Interviewer: What is the target, and what is its site like?

Designer: It is a bacterial oxidative damage protection protein. The site combines a largely hydrophobic helix face with neighbouring loops. Every structure and binding effect we discuss comes from computation rather than measurement.

Interviewer: The target sequence is: MATLKCSRCGQEREAVTNVAFYTGDVKDKLMANACQVCWDEWIKMQIMIINEYRLNLMDPKTDEFLNKQVLAFFNLDGGAKQASVDYVPPEGAE

The starting 70-residue minibinder is: SMEEMLKNFNPEVVKIFYKVEDALQNNASERELKRILKEIEDLADKVKMEDEKRVLGHLYFLVQQQLFSQ

Predicted complex (target, then binder):
């Protein structure tokens, strides 16, 4: 029963125990900073993002996009917060 | 197609693919869906092929979607 001060809600709550398919530095940041309550909210948000943007989960660019969104959701992106609202499709790279 | 892609996969990945399909079609319980999530997590740590990991990620999303739709 590990707790932490959640980077999103600011409350001392039970830490997330598994961050699914997030890996590497993103996983480390989430495990250190996300409470389980906010993680469940992120999962709901992630479902909406995938469906609304029709993201192709077989495309590695989807991983990069979702990594940016989850870090922004948890205030772990160092201030780069605008991209998630105005997202262009993964094939929209210039 | 998905069926052609699966022919070269670890048999455990193929098995969990059809287990997920069946669970979604039969409206599996919350408890069963959570068990399947755990199985997918454990399998993801064992597989080496990128395509296998991506299929597992997709299955994980589908189960999560069902679980949160109640």
């Amino acid at each position: 029963m590990a707790t932490l001060k959640c980077s999103r809600c600011g409350q001392e709550r039970e830490a997330v125990t598994n961050v699914a398919f997030y890996t590497g530095d993103v996983k480390d940041k989430l495990m250190a900073n996300a409470c389980q309550v906010c993680w469940d909210e992120w999962i709901k948000m992630q479902i909406m993002i995938i469906n609304e943007y029709r993201l192709n989960l077989m495309d590695p660019k989807t991983d990069e996009f979702l990594n940016k969104q989850v870090l922004a959701f948890f205030n772990l992106d160092g201030g780069a917060k605008q991209a998630s609202v105005d997202y262009v499709p993964p094939e929209g790279a210039e | 197609s998905m069926e052609e892609m699966l022919k070269n996969f670890n048999p455990e990945v193929v098995k969990i693919f059809y287990k997920v399909e069946d669970a979604l079609q039969n409206n599996a319980s919350e408890r069963e869906l959570k068990r399947i999530l755990k199985e997918i997590e454990d399998l993801a740590d064992k597989v080496k092929m990128e395509d296998e990991k991506r299929v597992l990620g997709h299955l994980y999303f589908l189960v999560q979607q069902q679980l949160f739709s109640q």

How do they meet?

Designer: The binder's helix 4 lies across the site, from target Met58 to Ile43, while helix 3 reaches the loop carrying target Asn18 and Phe21.

Interviewer: How does the mutant with A44L and H58Y stack up against the starting design?

Designer: Behind it in predicted binding. On helix 3, Leu44 touches target Phe21 as alanine does, but binder Ile40 and Leu56 lose that ring. On helix 4, Tyr58 only grazes target Leu57, which histidine packs against. A new salt bridge from binder Asp45 to target Lys27 apparently cannot compensate.

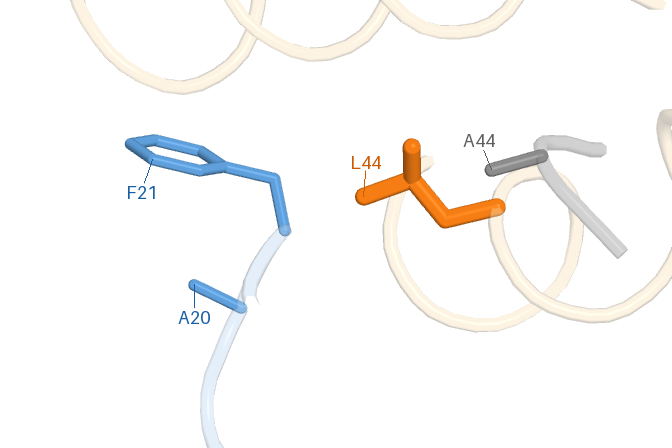
A44L beside target Ala20 and Phe21, with the old side chain gray, the new one orange and target residues blue. The close-ups each come from a single predicted structure, whose polar contacts are dashed; a bond that most other predictions lack is treated as absent in the text.

Interviewer: What do V55I and F61T do to the interaction?

Designer: They are predicted to loosen it greatly. Both sit on helix 4, where Val55 contacts target Met58 and Phe61 covers target Ile47, Ile50 and Leu57. The mutant has no reliable docking, but small, polar threonine plausibly leaves that greasy patch exposed.

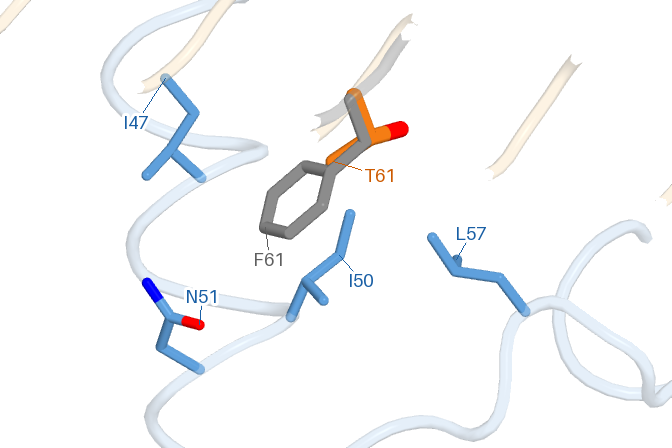
F61T overlaid on the earlier design's pose, near target Ile47, Ile50 and Leu57.

Interviewer: Do F61W and Q64E bring a gain in affinity?

Designer: No, predicted affinity falls sharply, and the binder's placement becomes uncertain. Tryptophan may be too bulky for Phe61's niche, while glutamate puts a charge where helix 4's Gln64 rests on hydrophobic target Ile43. Either could be responsible.

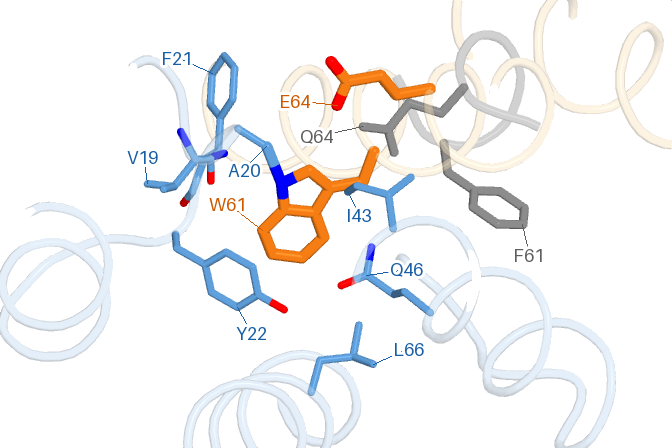
F61W and Q64E, with target residues including Phe21, Tyr22 and Ile43.

Interviewer: Do A44Q and Q65V disrupt association?

Designer: Yes, severely in the prediction, leaving no trustworthy pose. Glutamine brings a polar group beside target Phe21, and valine cannot make the hydrogen bond from helix 4's Gln65 to target Asn51.

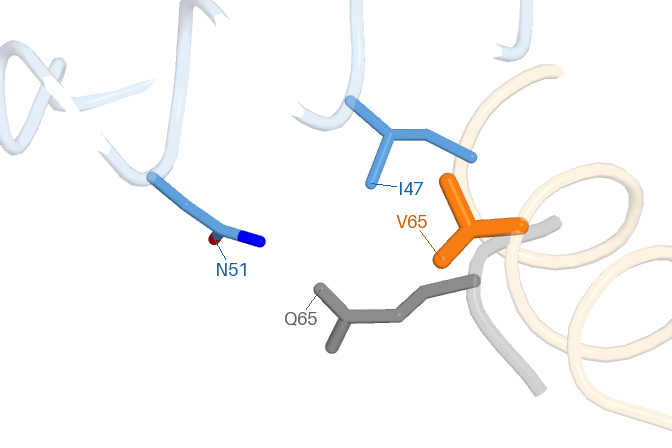
Q65V near target Ile47 and Asn51.

Interviewer: Where do R54S and F68W leave the binder?

Designer: Far behind in predicted binding, without a dependable pose. On helix 4, Arg54 lies against target Met58 and Pro60 and forms a salt bridge with target Asp63; serine lacks both the reach and the charge. Tryptophan also enlarges Phe68, which rests on target Ile43, Lys44 and Ile47.

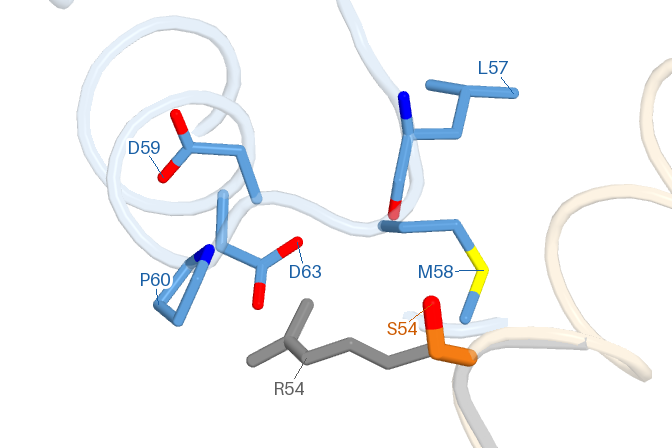
R54S overlaid on the earlier design's pose, near target Met58, Pro60 and Asp63.

Interviewer: What effect do D45P and G57R have?

Designer: They tighten the modelled interaction. Gly57, on helix 4, hardly reaches target Phe21. Arginine packs against that ring, hydrogen-bonds to the backbone of target Leu57 and pairs with target Asp63. Position 45 on helix 3 has no lasting contact either way, so arginine is the likelier cause. Both enter the working design.

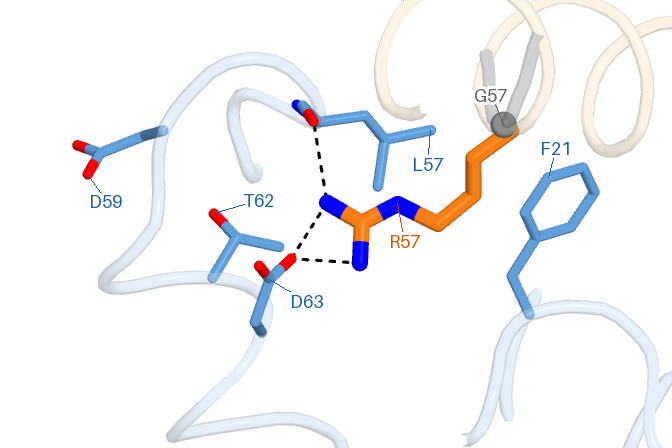
G57R among target Phe21, Leu57 and Asp63.

Interviewer: Do D22S and M49R raise affinity?

Designer: No, predicted affinity is about the same. Binder position 22 is on helix 2 and position 49 is in a loop, and neither engages the target steadily before or after. They are not kept.

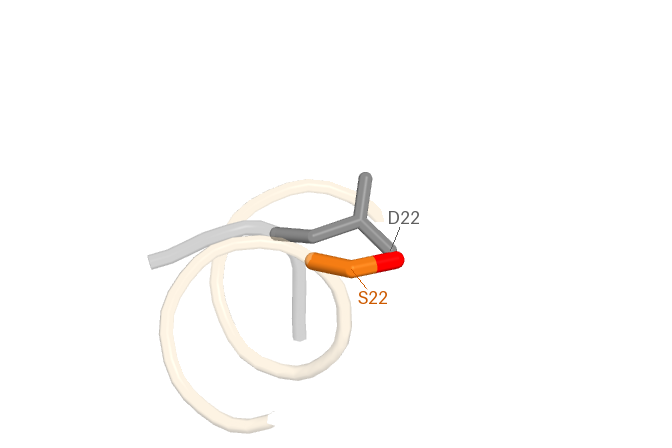
D22S, with no target residue close enough to draw.

Interviewer: Do R54K and R57L interfere with association?

Designer: Yes, it is predicted to weaken. Lys54 keeps target Met58 and the Asp63 salt bridge and bonds to the target's Leu57 backbone, but loses target Pro60. Leucine at binder position 57 retains only target Phe21, and binder Val55 leaves target Met58. The lost polar contacts at 57 may explain part of the decline.

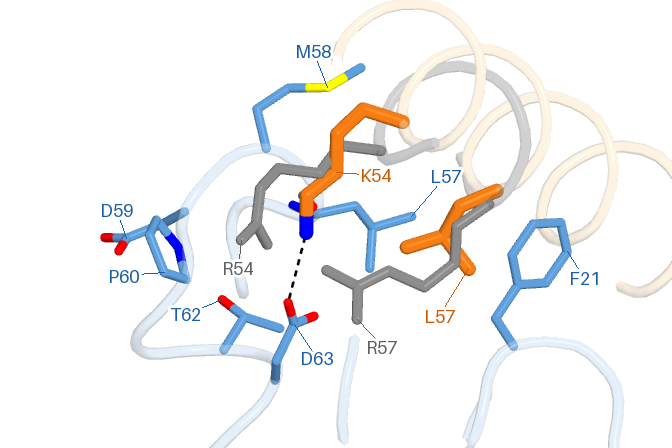
R54K and R57L near target Phe21, Met58, Pro60 and Asp63.

Interviewer: How does the mutant with R57A and Q64M compare with the working design?

Designer: Its predicted binding is far behind. Ala57 still touches target Phe21 but makes neither the hydrogen bond nor the salt bridge. Met64 merely brushes target Ile43 and Ile47, whereas glutamine packs on Ile43. A more hydrophobic side chain does not necessarily fit better.

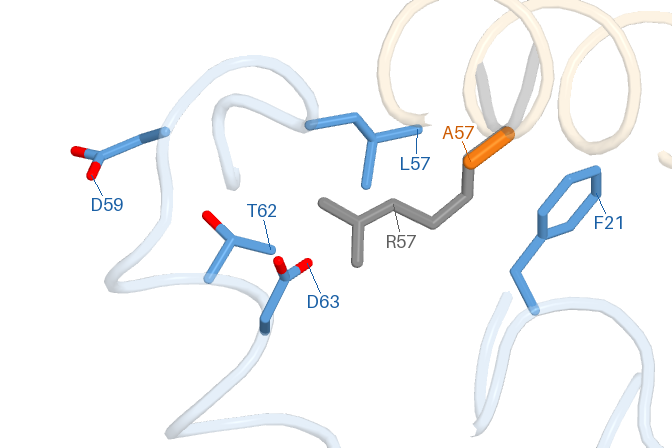
R57A near target Phe21, Leu57 and Asp63.

Interviewer: What do R57I and F61L do?

Designer: They loosen the computed interaction. Ile57 packs against target Phe21 and Leu57 but cannot pair with target Asp63. Leu61 holds target Ile50 and Leu57 while losing Ile47. Binder Arg54 picks up the backbone hydrogen bond, and Val55 slips off target Met58. Both charge pairing and hydrophobic coverage shrink, and either could matter.

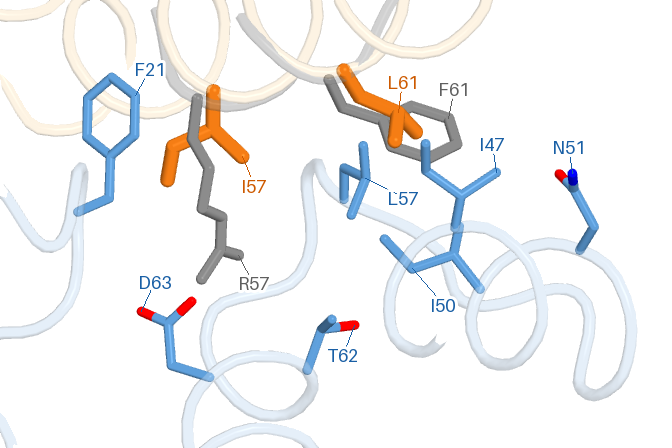
R57I and F61L among target Phe21, Ile47, Ile50, Leu57 and Asp63.

Interviewer: Are H58Y and F68V gain-of-affinity replacements?

Designer: Together, yes, predicted affinity improves. Tyr58 now packs on target Leu57, as histidine does. Val68, near the end of helix 4, keeps target Ile47 and gives up Ile43 and Lys44. The contacts do not explain the gain, though they suggest a large ring is unnecessary at 68. The working design takes both.

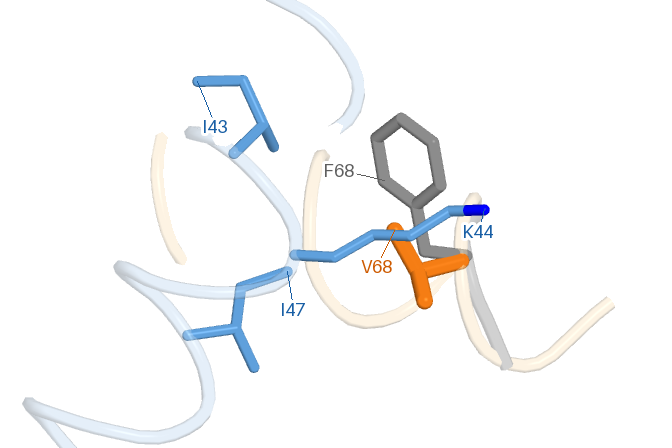
F68V beside target Ile43, Lys44 and Ile47.

Interviewer: Do V55G and R57P disrupt association?

Designer: Yes, the predicted loss is large. Gly55 scarcely reaches target Met58, and Pro57 keeps target Phe21 without the Asp63 salt bridge. Binder Arg54 gains a backbone hydrogen bond but loses target Pro60. Glycine and proline also tend to destabilize a helix, which may compound the damage.

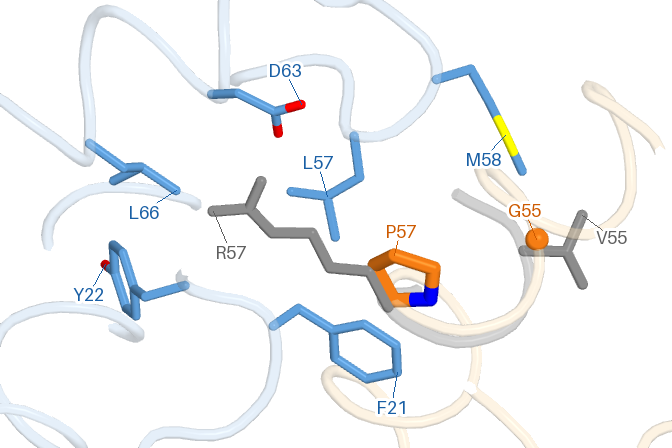
R57P and V55G near target Phe21, Met58 and Asp63.

Interviewer: How do A44L and L56F stack up against the working design?

Designer: Ahead of it in predicted binding, and both are carried forward. Position 44 on helix 3 and position 56 on helix 4 contact target Phe21 before and after, so the larger side chains may enclose it more snugly. A44L also appears in the first mutant, which falls behind, so its value may depend on its neighbours, or Phe56 may supply the gain.

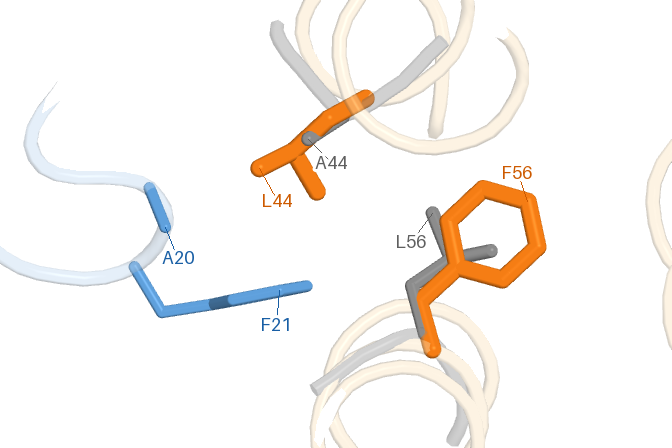
A44L and L56F beside target Ala20 and Phe21.

Interviewer: What do K15R and R31K do to the interaction?

Designer: Nothing notable; it holds in the prediction. These replacements on helices 2 and 3 preserve charge, and neither position has a stable target contact before or after. The working design stays as it is.

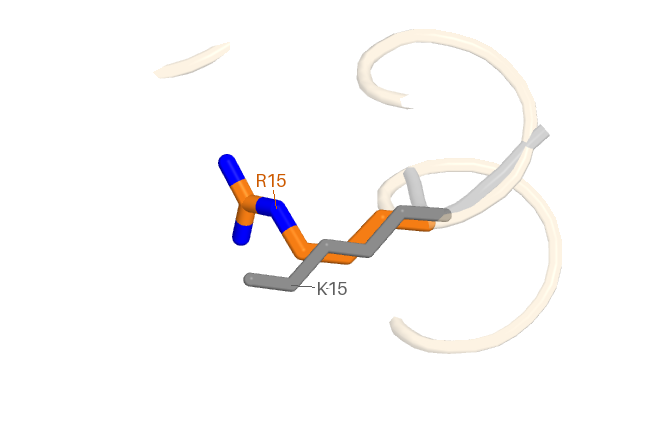
K15R, with no target residue near enough to show.

Interviewer: Do K53G and Q64M improve affinity?

Designer: No, they greatly reduce predicted affinity. Position 53 on helix 4 only skims target Phe21 either way, though glycine may weaken the helix. Met64 again trades packing on target Ile43 for glancing contacts. Around target Leu57, binder Arg57 swaps packing for a backbone hydrogen bond and Tyr58 gains contact, while binder Glu41 leaves target Asn18. Both Q64M mutants fare badly, but neither isolates it.

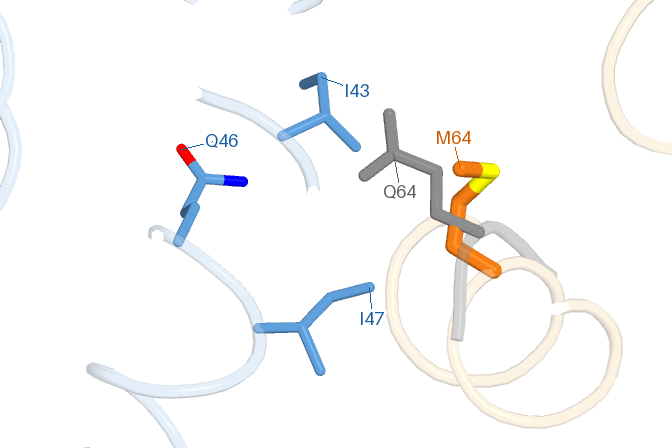
Q64M near target Ile43, Gln46 and Ile47.

Interviewer: Do L44D and R54N disturb association?

Designer: Yes, heavily in the prediction, with no convincing pose. Aspartate puts a charge where leucine meets target Phe21. Asparagine, short and neutral, cannot reproduce Arg54's salt bridge to target Asp63.

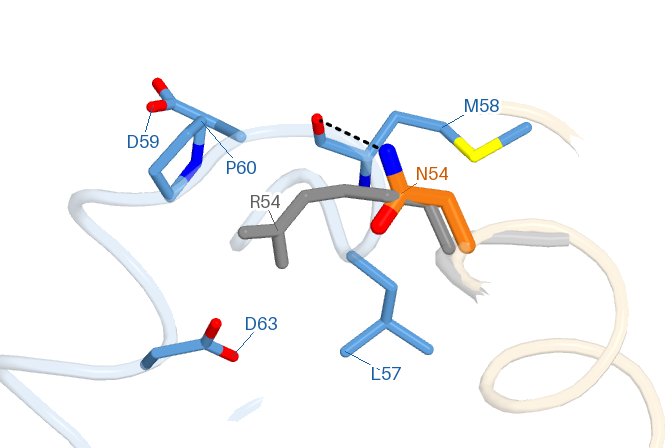
R54N near target Met58, Pro60 and Asp63.

Interviewer: How does the mutant with E41D and F56I compare?

Designer: Far behind in computed binding. Glu41, on helix 3, rests against target Asn18, and aspartate hydrogen-bonds to it instead. Ile56 still touches target Phe21, and binder Arg57 gains a backbone hydrogen bond. Those contacts do not explain the drop, although losing an aromatic partner for Phe21 might.

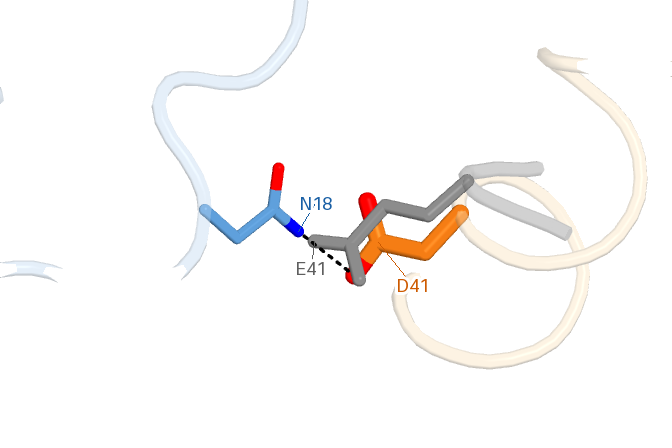
E41D beside target Asn18.

Interviewer: What do E41L and F56H do?

Designer: They greatly loosen the predicted interaction. Leu41 contacts target Ala20 instead of Asn18. His56 stays on target Phe21, but its smaller, more polar ring may suit it less well. Binder Arg57 again exchanges packing on target Leu57 for a backbone hydrogen bond.

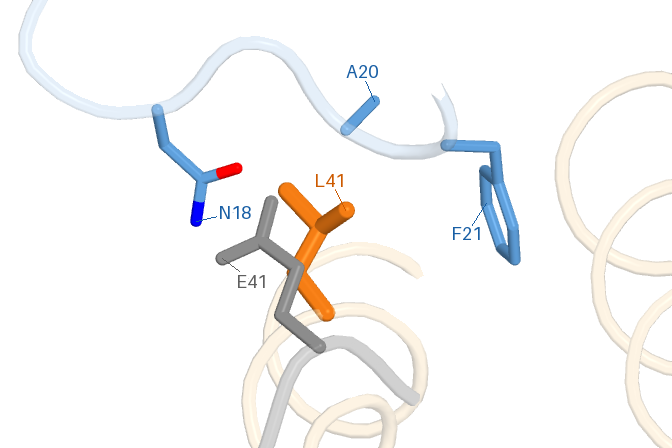
E41L near target Asn18, Ala20 and Phe21.

Interviewer: Do E41V and Q65F increase affinity?

Designer: No, predicted affinity drops steeply, and no reliable pose emerges. Valine is shorter than the glutamate that reaches target Asn18. Gln65 both lies on target Ile47 and hydrogen-bonds to target Asn51, and phenylalanine cannot supply that bond.

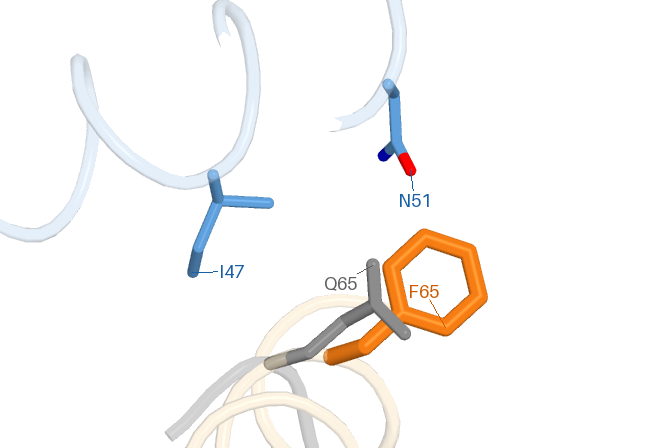
Q65F near target Ile47 and Asn51.

Interviewer: Which design is best overall?

Designer: The one carrying A44L, D45P, L56F, G57R, H58Y and F68V. Its predicted binding is far better than the start's, and its interface is modelled with confidence.

Its sequence is: SMEEMLKNFNPEVVKIFYKVEDALQNNASERELKRILKEIEDLLPKVKMEDEKRVFRYLYFLVQQQLVSQ

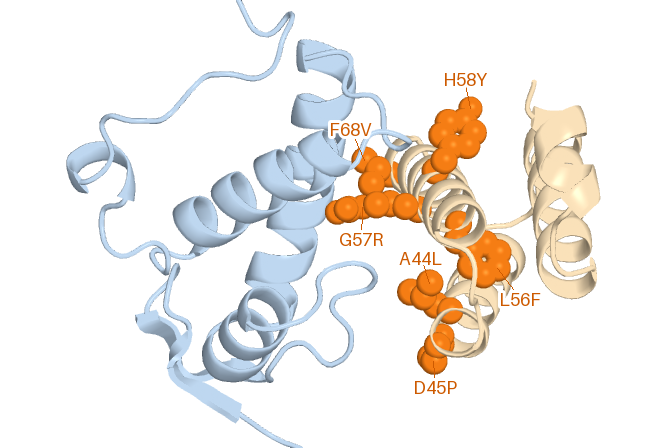
The whole final complex, with the target pale blue, the binder pale orange and the changed side chains as orange spheres.

Interviewer: What does this target want from a binder?

Designer: The predictions favor hydrophobic enclosure of target Phe21, here by binder Ile40, Leu44, Phe56 and Tyr60 together with Arg57. They favor long, positive side chains at binder positions 54 and 57, with arginines pairing with target Asp63 while packing on the nearby loops. Binder Phe61 covers target Ile47, Ile50 and Leu57, and valine suffices at 68.

At the edges, they favor keeping binder Glu41 against target Asn18, Gln64 on target Ile43 and Gln65 bonded to target Asn51. They disfavor polar or charged residues at binder position 44, short or neutral ones at 54 and 57, resizing Phe61, and glycine or proline within helix 4. Replacements away from the interface make little predicted difference. Because the replacements come in pairs, each single-position preference remains an inference.